The binder covered a largely helical surface of HigA, an addiction module antidote protein from Photorhabdus, along with the extended segment at its N-terminus.

Target: MRQAIVSHPGVMVSNMLEDLGVGVRQFAKNIGVTPATVSRFLSGKTALTPALAIQLSAALGSNPAFWMRLQTNYDLR

Starting minibinder: EEPRKYSAKEAAEIAKEAGIPLPSNRVLFYAFLSEFTEPVRGKDGRLVARIRASRSELIELAAKAPKNDDDFNAYLDDLRSQ

The binder's second helix lay against the target's Met12, Phe66 and Leu70 and reached the N-terminal segment, while its fourth helix met the target around Arg69. All structures and all changes in binding were computational predictions, unconfirmed by measurement. Each variant was compared with the baseline, meaning the best design up to that point.

## Variant 1: Ser34Phe

Ser34Phe, in helix 2, gave a large predicted loss. Serine had rested against target Met12 and made a backbone hydrogen bond with target Ser7. The variant could not be placed reliably, perhaps because the ring needed more room.

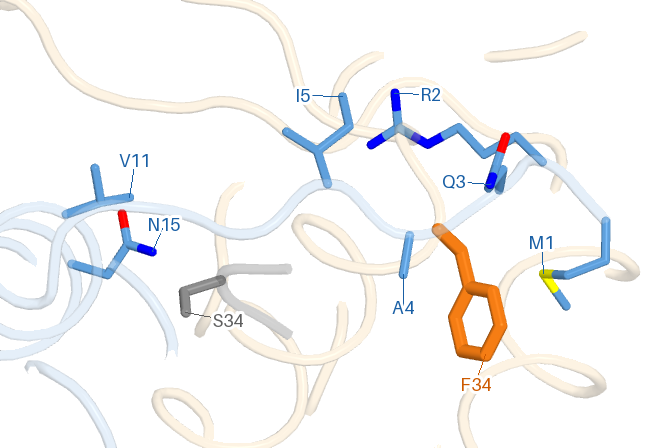
Ser34Phe overlaid on the earlier pose near target Ile5, Val11 and Asn15, with the old side chain gray, the new one orange and target residues blue. Only one of the repeated predictions is pictured each time, with dashes for its possible hydrogen bonds; the text counts only contacts that most of the models share.

## Variant 2: Asn25Ser

The loop swap Asn25Ser was predicted to bind more weakly. Asparagine had only grazed target Ser62, and the variant's pose was uncertain, so the contacts offered little explanation.

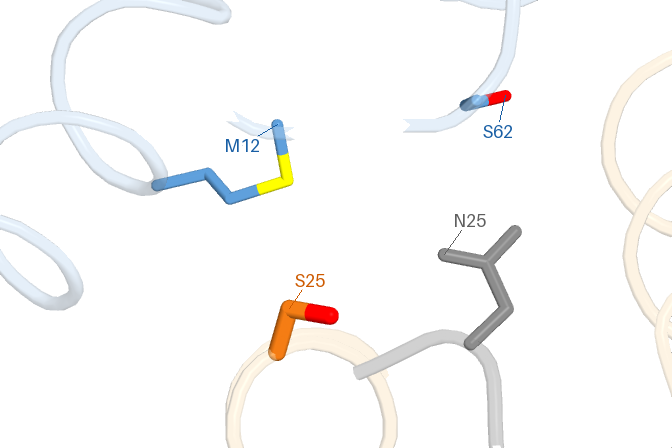
Asn25Ser overlaid on the earlier pose, with target Met12 and Ser62.

## Variant 3: Asp77Glu

With Asp77Glu in helix 4, the modelled interface deteriorated. Aspartate had formed a salt bridge with target Arg69. Glutamate kept the charge but yielded no dependable pose, suggesting that side-chain length mattered too.

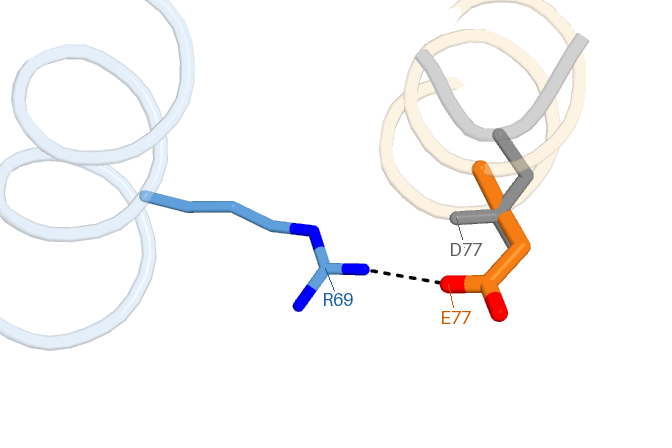
Asp77Glu beside target Arg69.

## Variant 4: Asp69Glu

Asp69Glu, also in helix 4, was computed to be favorable and entered the baseline. Aspartate had hardly reached target Asn63 and Phe66. Glutamate hydrogen-bonded to the former and leaned on the latter, so its extra methylene probably closed a gap.

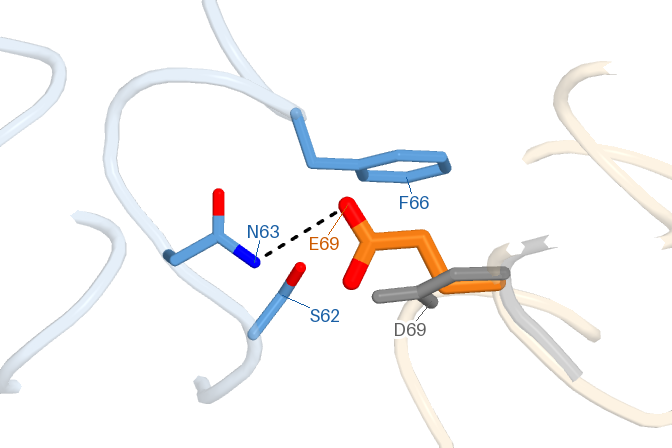
Asp69Glu with target Ser62, Asn63 and Phe66.

## Variant 5: Leu28Lys/Tyr30Asp

Leu28Lys/Tyr30Asp, both in helix 2, produced a large predicted loss. Leucine had touched target Phe66, while tyrosine had covered target Met12, Asn15 and Met16 and hydrogen-bonded to Asp19. No trustworthy pose emerged. Either charge could have disrupted nonpolar packing, and the new aspartate may have repelled target Asp19.

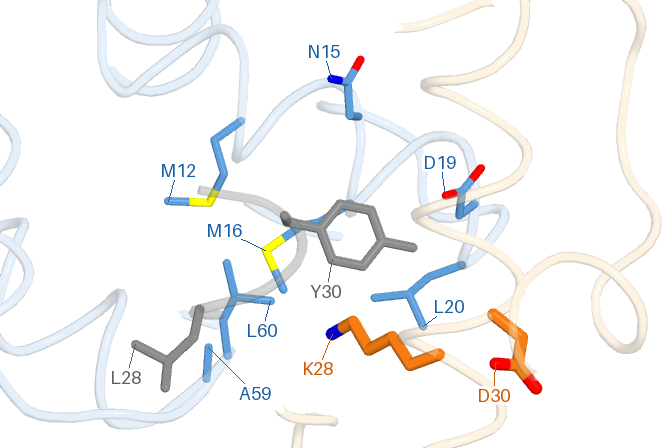
Leu28Lys/Tyr30Asp overlaid on the earlier pose, near target Met12, Met16, Asp19 and Leu60.

## Variant 6: Leu28Trp

Leu28Trp was predicted to bind much more weakly. Tryptophan kept leucine's contact with target Phe66 and added Ser62, but binder Val27 lost target Ser62 and binder Ala31 lost target Leu70. The bulky indole may have displaced its neighbors on the helix.

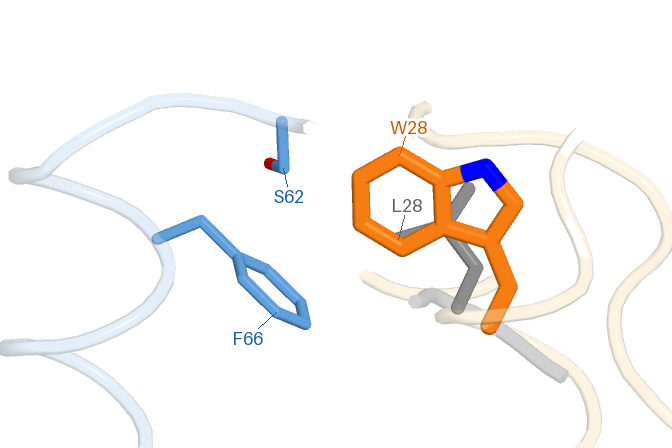
Leu28Trp with target Ser62 and Phe66.

## Variant 7: Ala49Ser/Arg80Gln

The modelled interface improved with Ala49Ser/Arg80Gln, and both were carried forward. In strand 3, alanine had only brushed target Val11 and Asn15, whereas serine hydrogen-bonded to Asn15 through backbone and side chain. In helix 4, arginine's contacts with target Leu76 gave way to a hydrogen bond from glutamine to target Asn73. Binder Arg46 also gained bonds to target Ser14. Better polar pairing plausibly helped, though neither swap was tested alone.

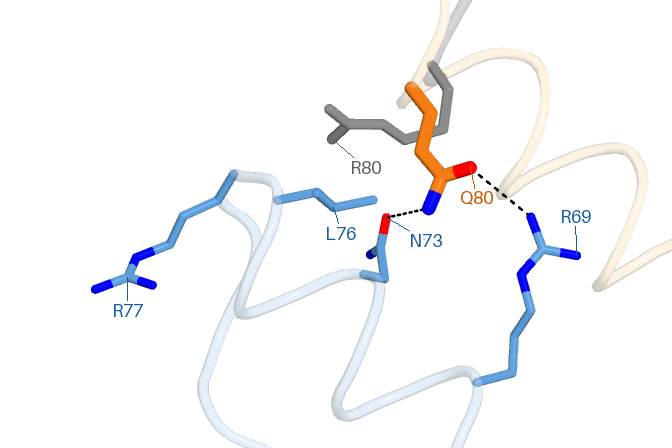
Arg80Gln with target Arg69, Asn73, Leu76 and Arg77.

## Variant 8: Glu35Leu

Glu35Leu, in helix 2, was computed to be unfavorable. Leucine preserved the backbone-to-backbone hydrogen bond with target Ile5 but shifted its packing from Ile5 to Val6. Neighboring binder Ser34 lost its hold on target Ser7 and Met12, which may have outweighed contacts gained elsewhere.

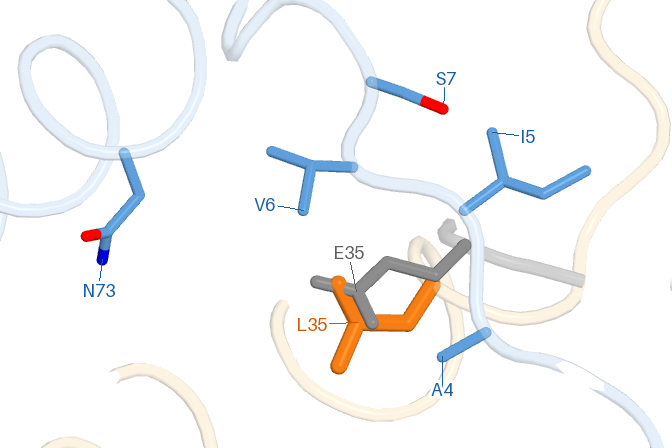
Glu35Leu beside target Ala4, Ile5, Val6 and Ser7.

## Variant 9: Glu35His

Glu35His brought a predicted gain and joined the baseline. Histidine kept the backbone bond and extended glutamate's packing from target Ile5 to Ala4 and Val6, while binder Phe36 gained a backbone hydrogen bond with target Arg2. The flat, polar ring seemed to suit this extended segment.

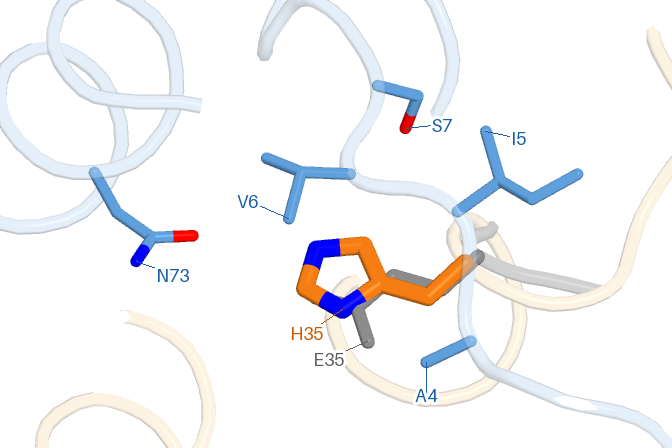
Glu35His beside target Ala4, Ile5, Val6 and Ser7.

## Variant 10: Lys9Val/Ser34Glu/Arg46Met

Lys9Val/Ser34Glu/Arg46Met was predicted to bind more weakly. In helix 1, valine still touched target Asp19 but lacked lysine's backbone bond and complementary charge. Glutamate bonded to target Ser7 and Asn15 but gave up serine's backbone bond and Met12 contact. In strand 3, methionine traded a bond to target Ser14 for packing against Val24 and Leu42. Binder His35 also lost packing against target Ile5 and Val6. No single swap could be blamed.

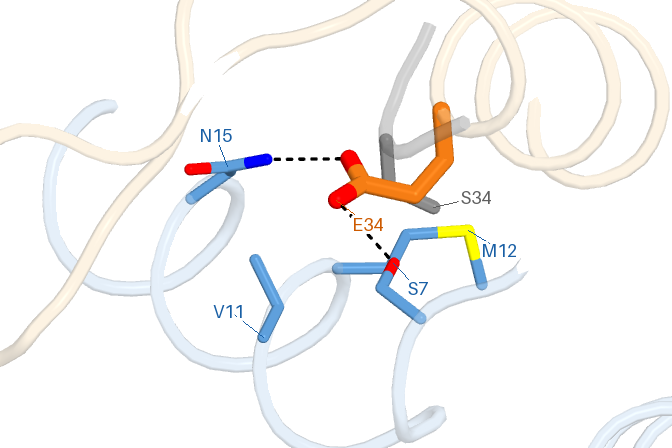
Ser34Glu among target Ser7, Val11, Met12 and Asn15.

## Variant 11: Phe72Thr

Phe72Thr, in helix 4, left predicted binding essentially unchanged and was not kept. Phenylalanine had touched target Phe66 and Leu70, while the smaller threonine reached only Phe66. Binder Leu76 picked up target Leu70, possibly compensating.

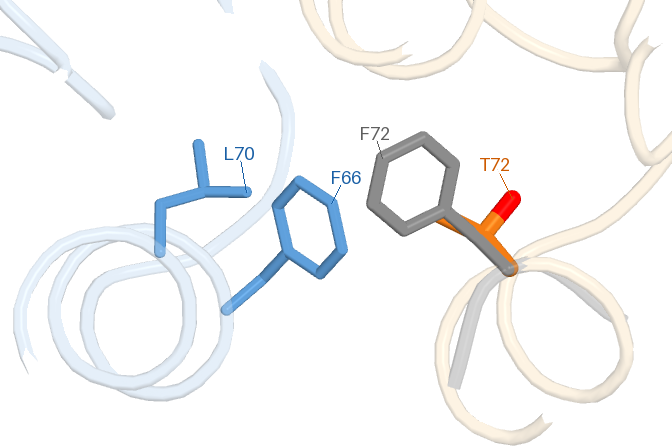
Phe72Thr with target Phe66 and Leu70.

## Variant 12: Leu28Met/Leu61Trp

Leu28Met/Leu61Trp was computed to be strongly unfavorable. Methionine retained the contact with target Phe66. In helix 3, leucine had touched target Met1, but tryptophan found no lasting partner, and binder His35 lost target Ala4. These modest changes did not clearly explain so large a loss.

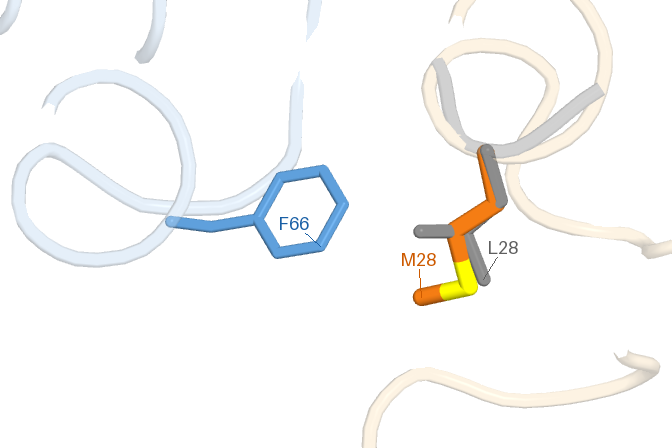
Leu28Met against target Phe66.

## Variant 13: His35Ile

The modelled interface deteriorated sharply with His35Ile. Isoleucine kept the backbone bond to target Ile5 and the Ala4 contact, but lost packing against Ile5 and Val6. Binder Ser34 and Phe36 lost hydrogen bonds to target Ser7 and Arg2, respectively. As with leucine, a branched aliphatic side chain appeared to unsettle its neighbors.

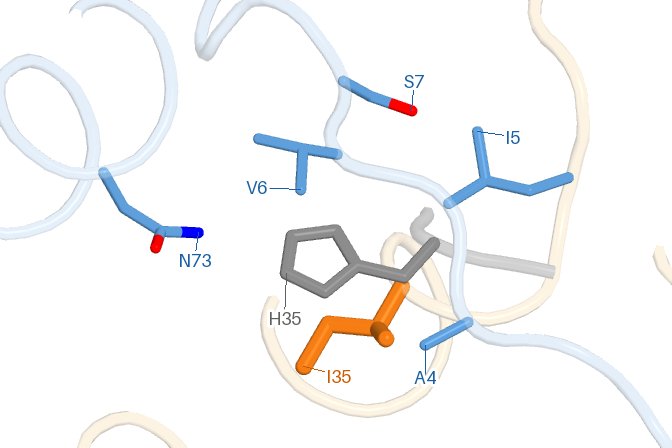
His35Ile beside target Ala4, Ile5, Val6 and Ser7.

## Variant 14: Val27Lys/Tyr30Arg/Arg46Leu

A large predicted loss followed Val27Lys/Tyr30Arg/Arg46Leu. Valine, in helix 2, had nestled among target Gly61, Ser62, Phe66 and Trp67. Tyrosine had spanned the target helix from Met12 to Asp19, and arginine had bonded to target Ser14. The binder's placement became uncertain. Long, charged side chains probably fitted the greasy patch poorly, though the swaps were not separated.

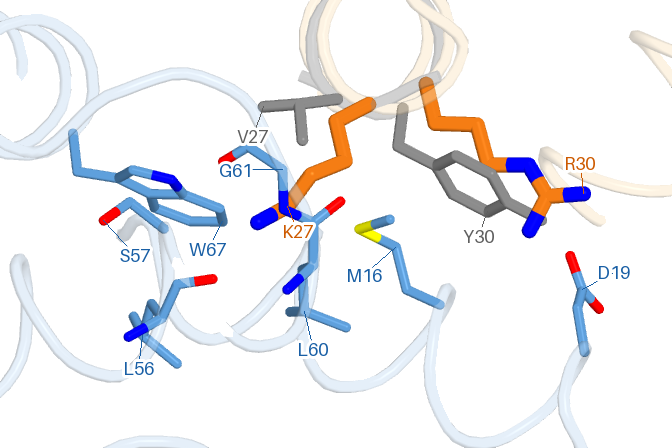
Val27Lys/Tyr30Arg overlaid on the earlier pose, near target Met16, Asp19, Gly61 and Trp67.

## Variant 15: Leu76Ile

Leu76Ile, in helix 4, was predicted to bind more weakly. Leucine had lain against target Arg69 and Asn73, but isoleucine touched only Asn73. Branching closer to the backbone may have compromised its reach or its fit in the helix.

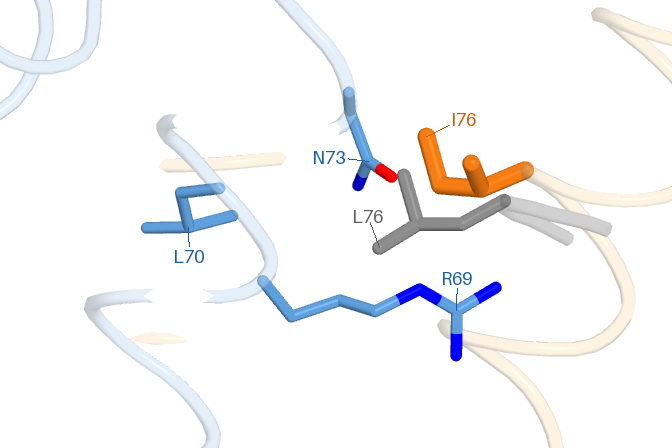
Leu76Ile with target Arg69, Leu70 and Asn73.

## Variant 16: Ala8Lys/Ser34Phe/Lys64Trp

Ala8Lys/Ser34Phe/Lys64Trp was computed to be highly unfavorable. Position 8, in helix 1, stayed at the fringe near target Asp19, and tryptophan in helix 3 firmed up a faint contact with target Met1. Phenylalanine touched target Ser7, His8, Val11 and Met12 but forfeited serine's hydrogen bonds, while binder Tyr30, His35 and Phe36 each lost a contact. Crowding at position 34 was a likely contributor, given that swap's earlier result alone.

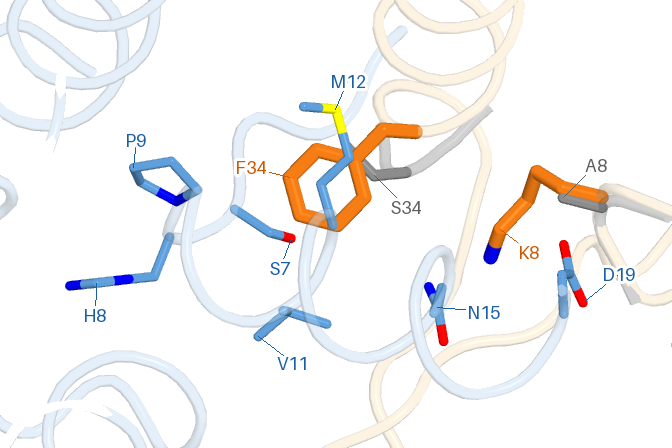
Ser34Phe and Ala8Lys with target Ser7, His8, Val11, Met12 and Asp19.

## Variant 17: Phe36Pro

Phe36Pro, in helix 2, caused a large predicted loss. Phenylalanine had lain along target Arg2, Gln3 and Ala4, with a backbone bond to Arg2. Proline merely skimmed target Ile5, and binder Lys9, Tyr30 and Ser34 lost contacts too. Lacking the aromatic ring and a backbone NH, proline probably both removed packing and distorted the chain.

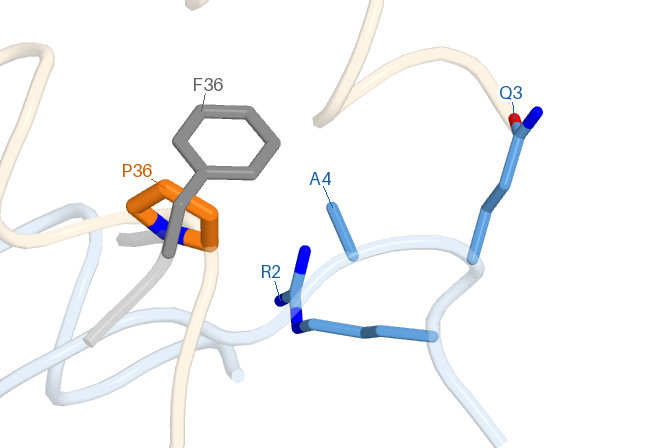
Phe36Pro with target Arg2, Gln3 and Ala4.

## Variant 18: Tyr30Phe/Ala31Met/Ser49Leu

With Tyr30Phe/Ala31Met/Ser49Leu, the modelled interface deteriorated markedly. Phenylalanine kept target Asn15 and Met16 but lost Met12 and, having no hydroxyl, the bond to Asp19. Methionine, in helix 2, added target Met12 to alanine's Leu70 contact. Leucine replaced serine's bonds to target Asn15 with packing against Val11 and Asn15. Together, the added nonpolar contacts apparently failed to repay the lost hydrogen bonds.

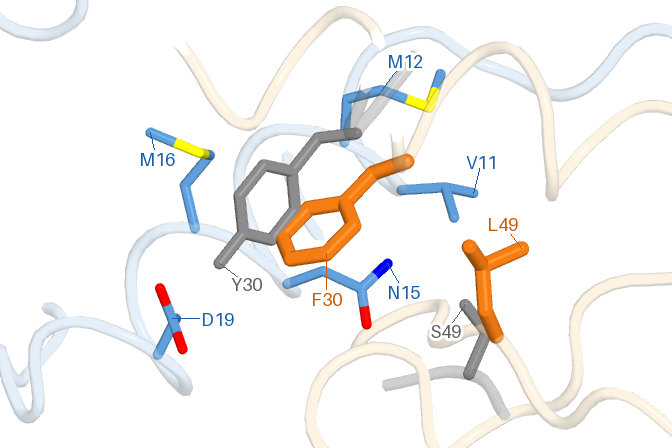
Tyr30Phe and Ser49Leu with target Val11, Met12, Asn15, Met16 and Asp19.

## Variant 19: Asn25Asp/Ser34Ala/Leu47Lys

Asn25Asp/Ser34Ala/Leu47Lys was predicted to bind more tightly and became the baseline. Where asparagine had only grazed target Ser62, aspartate sat against it and hydrogen-bonded to its backbone. Alanine gave up serine's side-chain bond to target Ser7 but kept the backbone bond and Met12 contact, and added Val11. In strand 3, lysine lost leucine's backbone bond to target Ser14 and made no persistent contact. The first two swaps offered plausible reasons for the gain, but none was isolated.

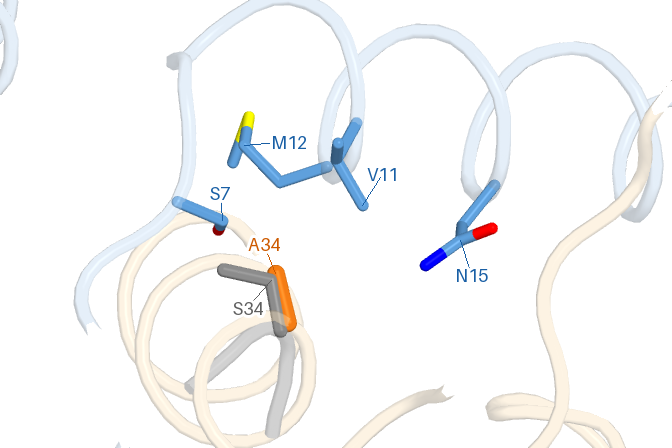
Ser34Ala among target Ser7, Val11, Met12 and Asn15.

## The resulting design

The best design carried Asn25Asp/Ser34Ala/Glu35His/Leu47Lys/Ala49Ser/Asp69Glu/Arg80Gln. It was predicted to bind much more tightly than the start, with a confidently modelled interface, although the hydrogen bonds seen earlier for binder Ser49 and Gln80 no longer appeared.

Final sequence: EEPRKYSAKEAAEIAKEAGIPLPSDRVLFYAFLAHFTEPVRGKDGRKVSRIRASRSELIELAAKAPKNEDDFNAYLDDLQSQ

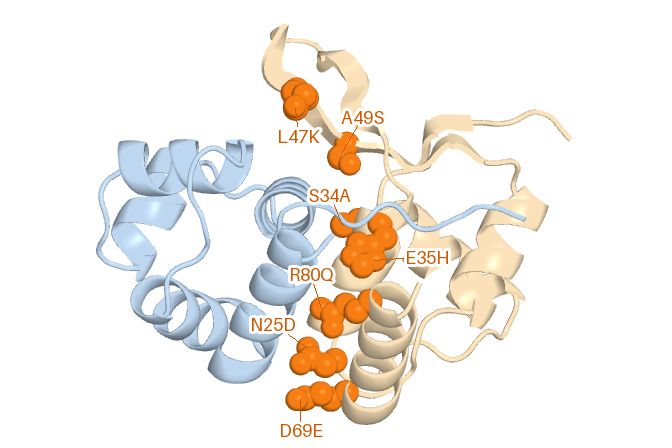
The final complex, with the target pale blue, the binder pale orange and the side chains that differed from the start as orange spheres.

The predictions favored an interface carried by binder helix 2. Compact, nonpolar Val27, Leu28 and Ala31 covered the target's Phe66, Trp67 and Leu70, while binder Tyr30 supplied a ring for target Met12 and Met16 and a hydroxyl for Asp19. Position 34 did best small, as serine or alanine. Binder His35 and Phe36 followed the target's N-terminal segment, and histidine's gain was shown by a single swap.

Around that core, the predictions favored precise reach: binder Glu69 for target Asn63 and Phe66, and binder Asp77 and Leu76 for target Arg69. Binder Asp25, facing target Ser62, was supported only in combination, and position 72 tolerated a smaller residue.

The swaps to avoid, by these predictions, were tryptophan at 28, phenylalanine at 34, leucine or isoleucine at 35, proline at 36 and serine at 25. Charges at 27, 28 or 30 and removal of the Tyr30 hydroxyl also looked risky, though they were only tried alongside other swaps.